The binder covers a patch of a bacterial Mut7-C RNase domain-containing protein where exposed leucine and isoleucine side chains lie beside the start of a helix, with several arginines along the rim. Every verdict on binding here, like every structure, comes from computation rather than experiment.

Target sequence: MENDGAKAPVFVVSANLLGLARWLRFLGFSTEIRTDPGKITVFLREHPEAIFLSAGKKQFEHVDTSQSYLLHSNFIEDQLQELNSAFEIFRRMNLLSRCSLCNVPIEPVSKADIKQQVPERVWQSFDQFWRCSRCRRIYWEGGHIERLKEKLRRLGVPVG

Starting binder: QRFSRRQRRATRRAIRFLRRRRRNGRYKVSQEDIVEVFAAAEREFGDDDELIDKYGALFAPYYD

The binder has three helices and meets the target with the second, the third and the loop between them. All mutations are in the binder, and each variant is built on, and compared with, the best design so far.

Can I order F38→W + D53→Y without worrying about losing binding?

Prediction: No, binding likely drops. F38, in helix 2, lies against target L18, R22, I33 and L101. D53, in helix 3, hydrogen-bonds to the backbone of target L18 and G19, where a helix begins. Carboxylates suit the free NH groups at such sites, and tyrosine is probably a poor substitute. The variant has no reliable pose, so its contacts are unknown.

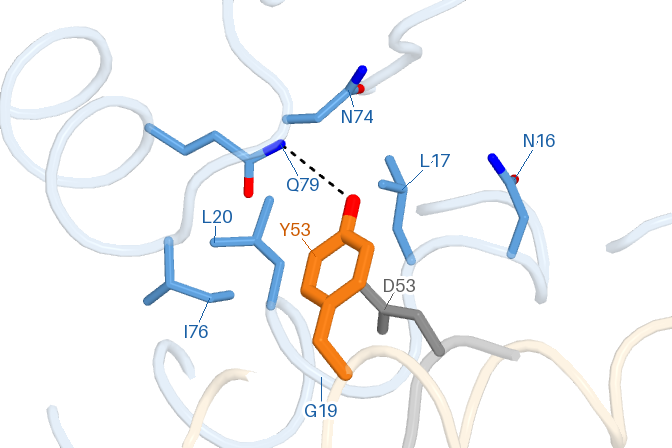
D53→Y near target N16, L17 and G19, with the old side chain gray, the new one orange and target residues blue. In every panel, a dashed line is a polar contact in that particular model; the text follows the consensus of the predictions, so the two can differ.

If we swap in E42→W + A57→I, does the binder hold the target any differently?

Prediction: Yes, it loses much of its hold. E42, in helix 2, forms salt bridges with target R22 and R137, which tryptophan cannot do. Isoleucine may also crowd the spot where A57, in helix 3, meets target N16. No dependable pose emerges to tell these effects apart.

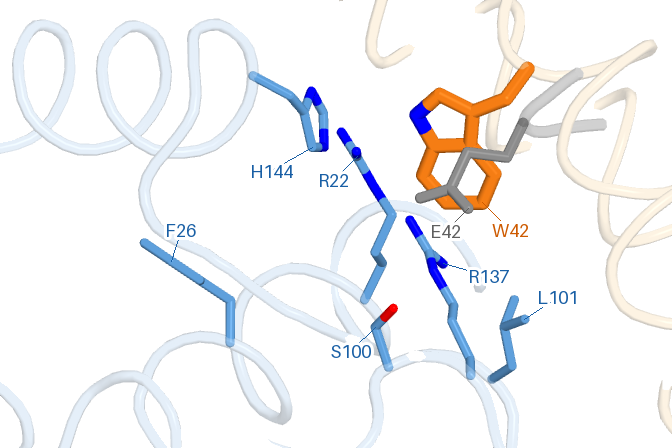
E42→W beside target R22, R137 and H144.

Should I expect F38→E + D53→H to leave binding intact, or change it?

Prediction: Change it, for the worse. The placement becomes uncertain. Glutamate puts a charge where F38 covers a mostly hydrophobic surface, while histidine removes the carboxylate facing the target's backbone. Either could account for the loss.

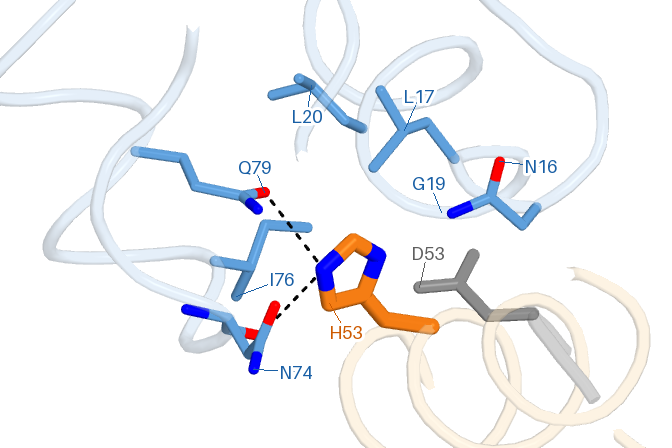
D53→H near target N16, L17 and G19.

Does D53→I + D64→Y cost us anything in binding?

Prediction: Yes, a great deal is lost, with no trustworthy pose. The binder's terminal D64 only grazes target D36, so suspicion falls more on position 53, where an isoleucine side chain cannot accept hydrogen bonds.

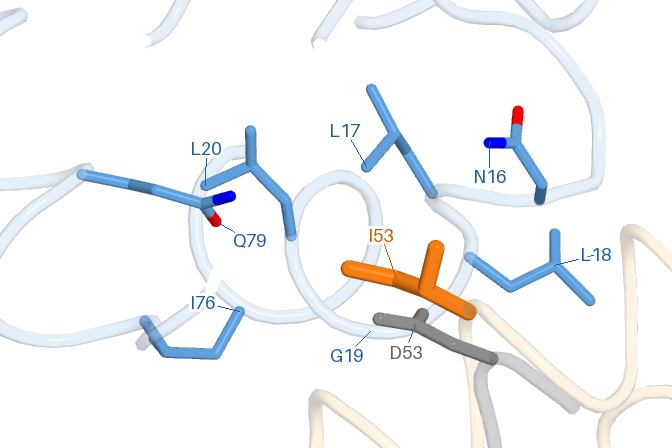
D53→I overlaid on the earlier design's pose, near target L17, L18 and G19.

Is it safe to order D49→L + I52→V?

Prediction: No, binding likely falls sharply. In helix 3, D49 pairs with target R22 and hydrogen-bonds to target W23, and leucine can do neither. Valine shortens the side chain that I52 rests on target L18 and R22. With the pose unresolved, both remain plausible causes.

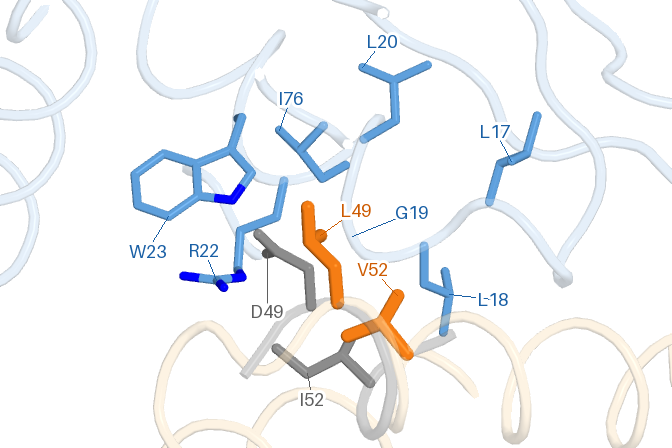
D49→L + I52→V overlaid on the earlier design's pose, near target L18, R22 and W23.

With V37→H + F38→Y + D47→N + Y63→E swapped in, does the binder hold on any differently?

Prediction: Yes, far less well, and it finds no settled position. Asparagine removes the charge with which the loop residue D47 pairs with target R147. Glutamate replaces the ring that Y63, in helix 3, lays on target I33 and T35. V37 only skims target L18, and F38 gains a hydroxyl. No single mutation can be blamed.

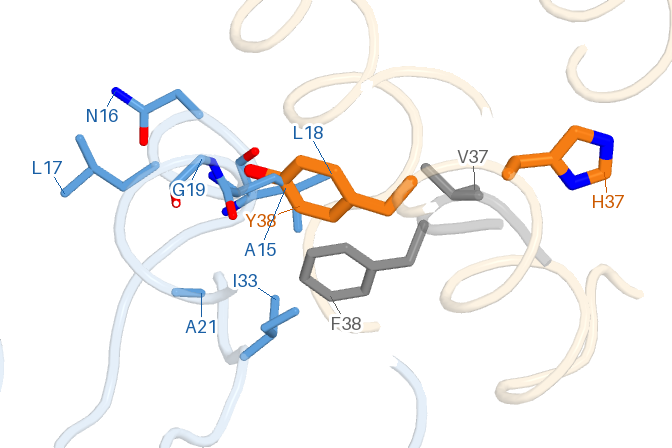
F38→Y + V37→H overlaid on the earlier design's pose, near target L18 and I33.

Should I expect A39→S + D47→N + D49→Y + Y63→P to preserve binding, or alter it?

Prediction: Alter it, for the worse. Two acids that paired with target arginines go at once, and proline may distort the end of helix 3. A39, in helix 2, has only a glancing contact with target L101 to lose. The pose is too uncertain to test these explanations.

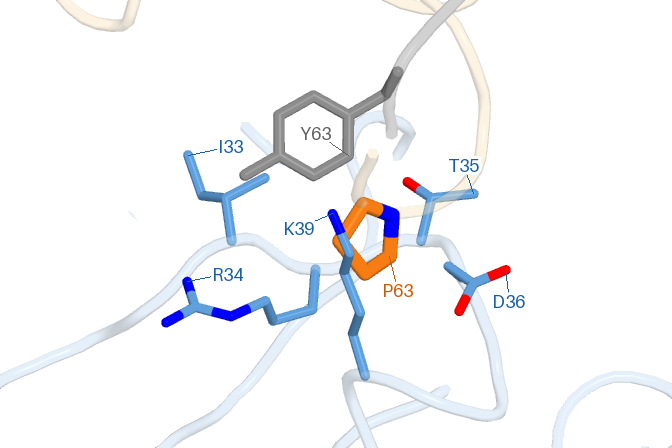
Y63→P overlaid on the earlier design's pose, near target I33, T35 and D36.

Is there a binding cost to V35→A + F38→L + E42→I + I52→V?

Prediction: Yes, a heavy one. V35, in helix 2, sits against target L101 and C102. Shrinking it along with F38 and I52 probably thins the hydrophobic contact, while isoleucine at 42 gives up the salt bridges. No convincing pose remains.

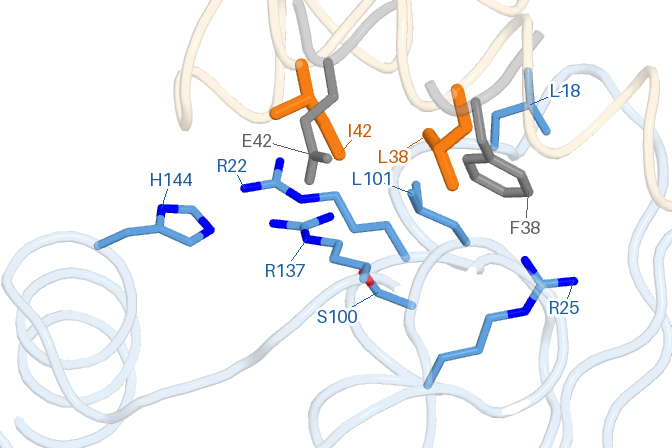
F38→L + E42→I near target L18, R22, L101 and R137.

Can I order D49→M + A60→S and count on keeping binding?

Prediction: No, expect a large drop, with the binder's position in doubt. A60, in helix 3, just brushes target A15 and T35. The likelier cause is methionine, which is flexible but cannot reproduce the charge pairing of D49.

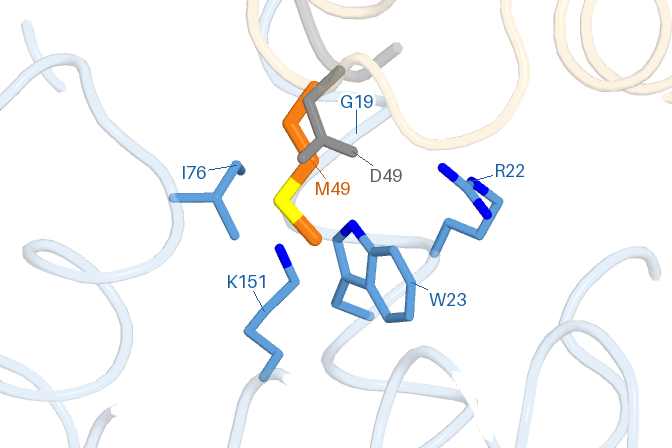
D49→M overlaid on the earlier design's pose, near target R22, W23 and I76.

If we swap in A39→V + I52→F, does the grip on the target change?

Prediction: Yes, it loosens. Both mutations add hydrophobic bulk, one near target L101 and the other over target L18 and R22. Shape may matter more than added surface here, though there is no reliable pose to show a clash.

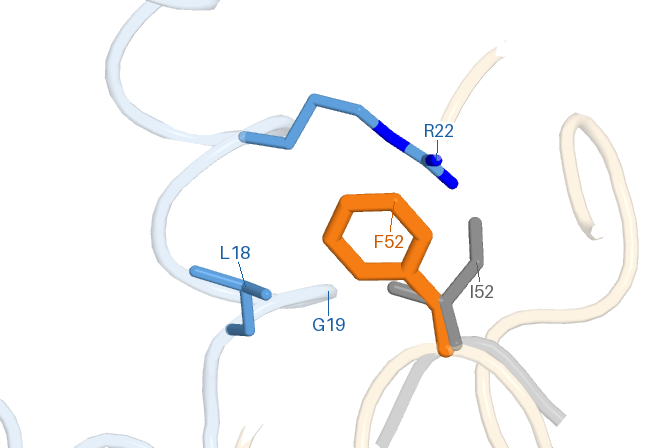
I52→F beside target L18, G19 and R22.

Will A39→F + D53→Y leave binding intact, or change it?

Prediction: Change it, much for the worse. Position 53 again loses its carboxylate, and a large ring replaces the alanine near target L101. Crowding there could add to the damage, but the complex is too poorly defined to say.

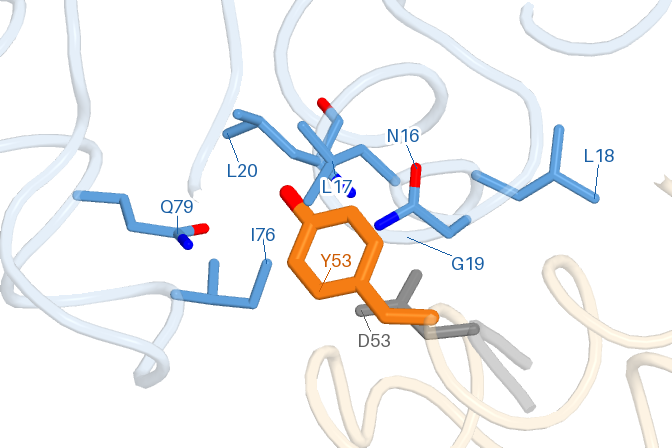
D53→Y overlaid on the earlier design's pose, near target N16, L18 and G19.

Does Q31→H + E36→R cost us anything in binding?

Prediction: No, it gains a great deal. Q31, in helix 2, was hydrogen-bonded to the backbone of target I33. H31 instead lies against target C102 and R134 and hydrogen-bonds to R134, as suits a ring that is both flat and polar. Position 36, in the same helix, makes no lasting contact before or after.

Elsewhere, binder D49 gains a salt bridge with target K151, and the backbone of binder D64 a hydrogen bond to target K39. Binder V35 leaves target C102, and binder F38 leaves target R22 and L101. This suggests a reseated interface, although the two mutations cannot be credited separately. Both carry forward into the new best design so far.

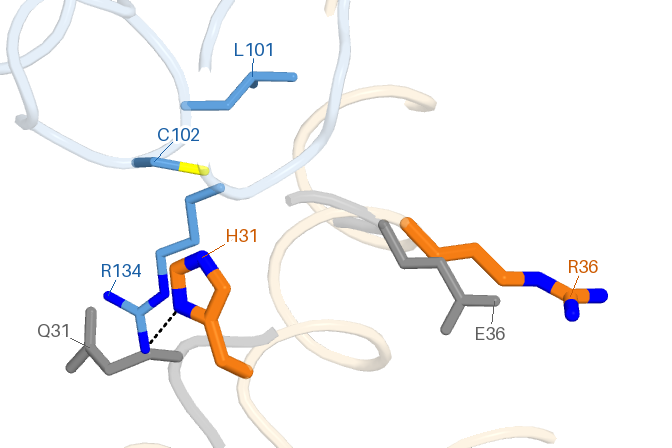
Q31→H + E36→R near target L101, C102 and R134, with the old binder overlaid on the new pose.

Could I order D49→Q + I52→Q without fear of losing binding?

Prediction: No, binding probably weakens. Q49 stays against target I76 and hydrogen-bonds to its backbone and to target Q79, but loses the bonds to target W23 and K151. Q52 touches target G19, where isoleucine touched L18. New polar contacts apparently do not repay a lost charge pair and hydrophobic contact.

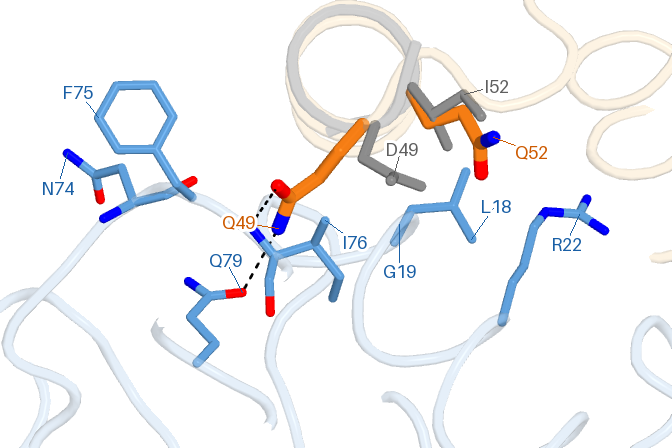
D49→Q + I52→Q near target L18, G19, I76 and Q79.

Does the binder hold on differently if we swap in E42→N + E50→D + D53→E + Y63→F?

Prediction: Yes, it loses its hold badly and has no clear pose. Asparagine cannot keep the salt bridges of E42. The other mutations look mild, but aspartate shortens the reach of E50, in helix 3, toward target F75, and glutamate may overshoot the backbone site that D53 fits. Phenylalanine keeps the ring that meets target I33.

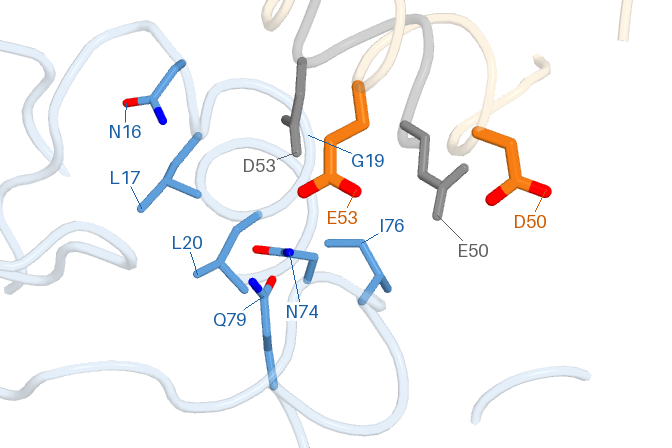
D53→E + E50→D near target N16, G19, N74 and I76.

Should I expect E32→A + Y63→L to leave binding as it is, or change it?

Prediction: Change it, for the better. Position 32, in helix 2, has no persistent target contact either way. Y63 rested on target I33, whereas L63 only grazes target A15, I33 and T35. Binder A39 now settles against target L101, but the contacts do not clearly explain the gain. Both mutations join the best design so far.

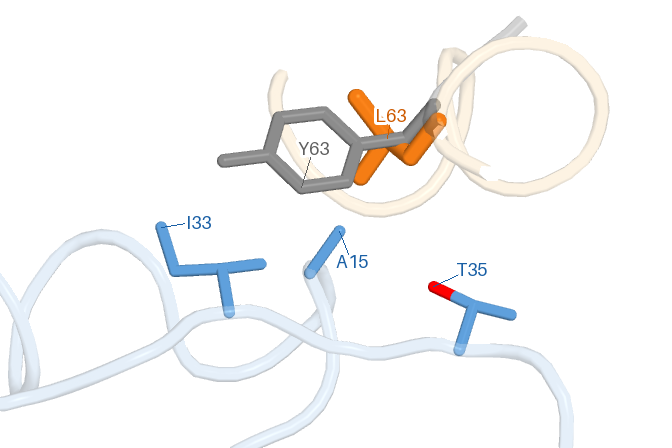
Y63→L beside target A15, I33 and T35.

Do we pay anything in binding for I52→Y + D53→S?

Prediction: Yes, we pay heavily. S53 keeps the hydrogen bond to the backbone of target G19, but loses the one to L18 and the contact with N16 and L17. Y52 still covers target L18 and R22 but leaves G19. Binder F38 and A39 also part from target I33 and L101, respectively. Gains elsewhere, including a salt bridge from binder D49 to target R22, do not compensate. Serine seems to do only part of aspartate's job.

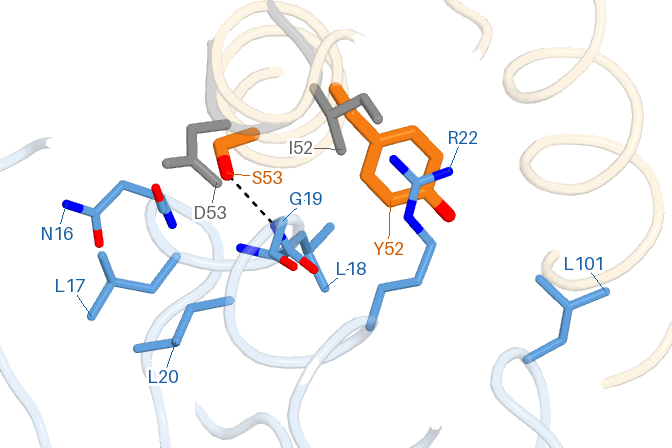
D53→S + I52→Y near target N16, L17, L18, G19 and R22.

Can I order V35→A + D64→K without putting binding at risk?

Prediction: No, binding likely drops steeply, and the pose is unreliable. By now D64 hydrogen-bonds to the backbone of target T35 and D36 and lies against target K39, which a lysine could repel. Alanine also trims the side chain with which V35 reaches target L101.

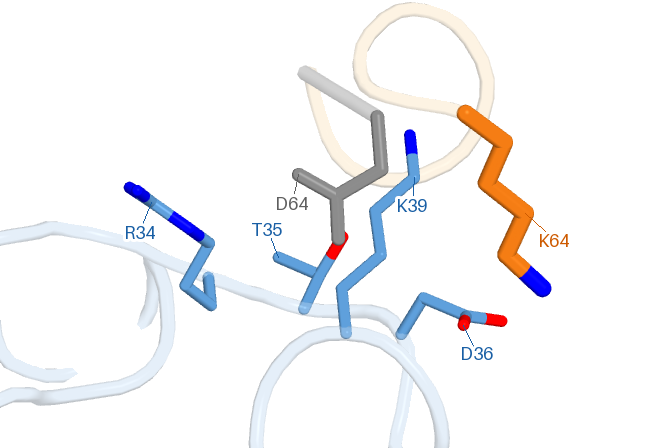
D64→K near target T35, D36 and K39.

If we bring in H31→L + V35→W + E42→Q + E50→Y, does the hold change?

Prediction: Yes, it becomes far weaker, with no credible pose. Leucine cannot make the hydrogen bond from H31 to target R134, and glutamine lacks the charge that pairs with target R22 and R137. Large rings facing target L101 and F75 may also fit poorly.

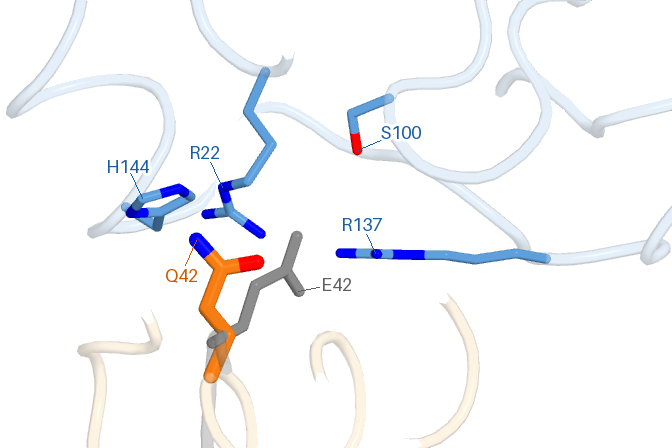
E42→Q overlaid on the earlier design's pose, near target R22, S100 and R137.

Should I expect A14→S + I34→K + F38→Y + G46→P to keep binding intact, or shift it?

Prediction: Shift it, for the better. Y38 keeps the contacts of F38 with target L18 and I33 and also reaches L101. Binder Y55 and F59, in helix 3, now close onto target L18 too. Positions 14, in helix 1, and 34, in helix 2, make no steady contact before or after. P46 gives up glycine's faint touch on target R22 but may stiffen the loop. Fuller cover of the hydrophobic patch is a plausible explanation, though F38→Y also appeared in a losing variant and cannot take sole credit. All four mutations are kept.

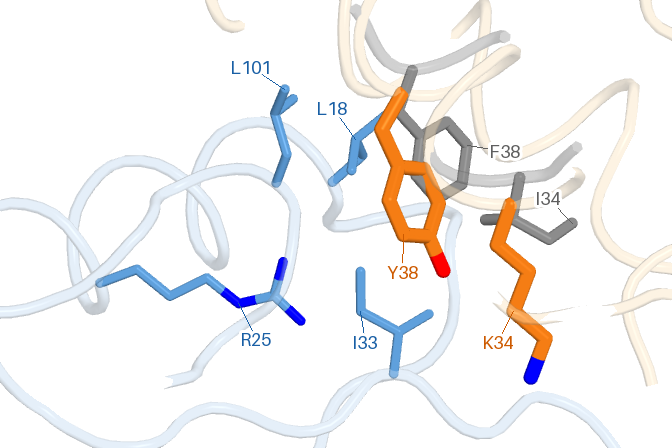
F38→Y + I34→K near target L18, R25, I33 and L101.

That variant is the best overall, with a confidently modelled interface and far better predicted binding than the start. It carries A14→S + Q31→H + E32→A + I34→K + E36→R + F38→Y + G46→P + Y63→L.

Final binder: QRFSRRQRRATRRSIRFLRRRRRNGRYKVSHADKVRVYAAAEREFPDDDELIDKYGALFAPYLD

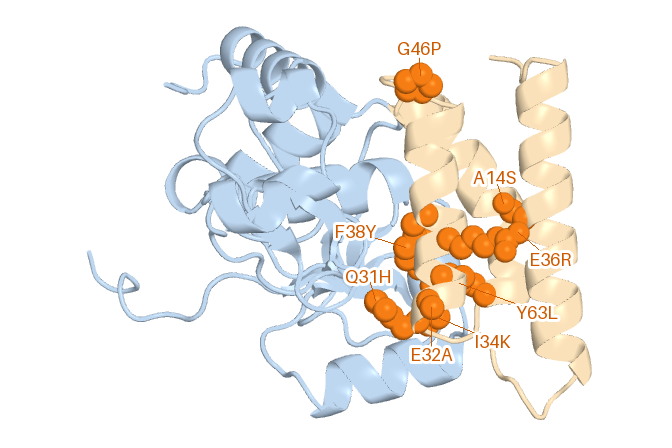
The final complex, with the target pale blue, the binder pale orange and side chains that differ from the start as orange spheres.

What does this target want from a binder? The predictions favor close hydrophobic cover of target L18, I33 and L101, supplied by binder V35, Y38, a small A39, I52, Y55 and F59. They favor acids around the rim: binder E42 for target R22 and R137, D47 for target R147, and D49 for target K151 and W23. They also favor aspartate at binder 53 for the backbone of target L18 and G19, aspartate at binder 64 for the backbone of target T35 and D36, and histidine at binder 31 beside target C102 and R134.

The predictions argue against neutralizing those acids, resizing V35 or I52, enlarging A39, or replacing D53, even with glutamate. Because every variant combines mutations, these are patterns across variants rather than isolated effects of single residues.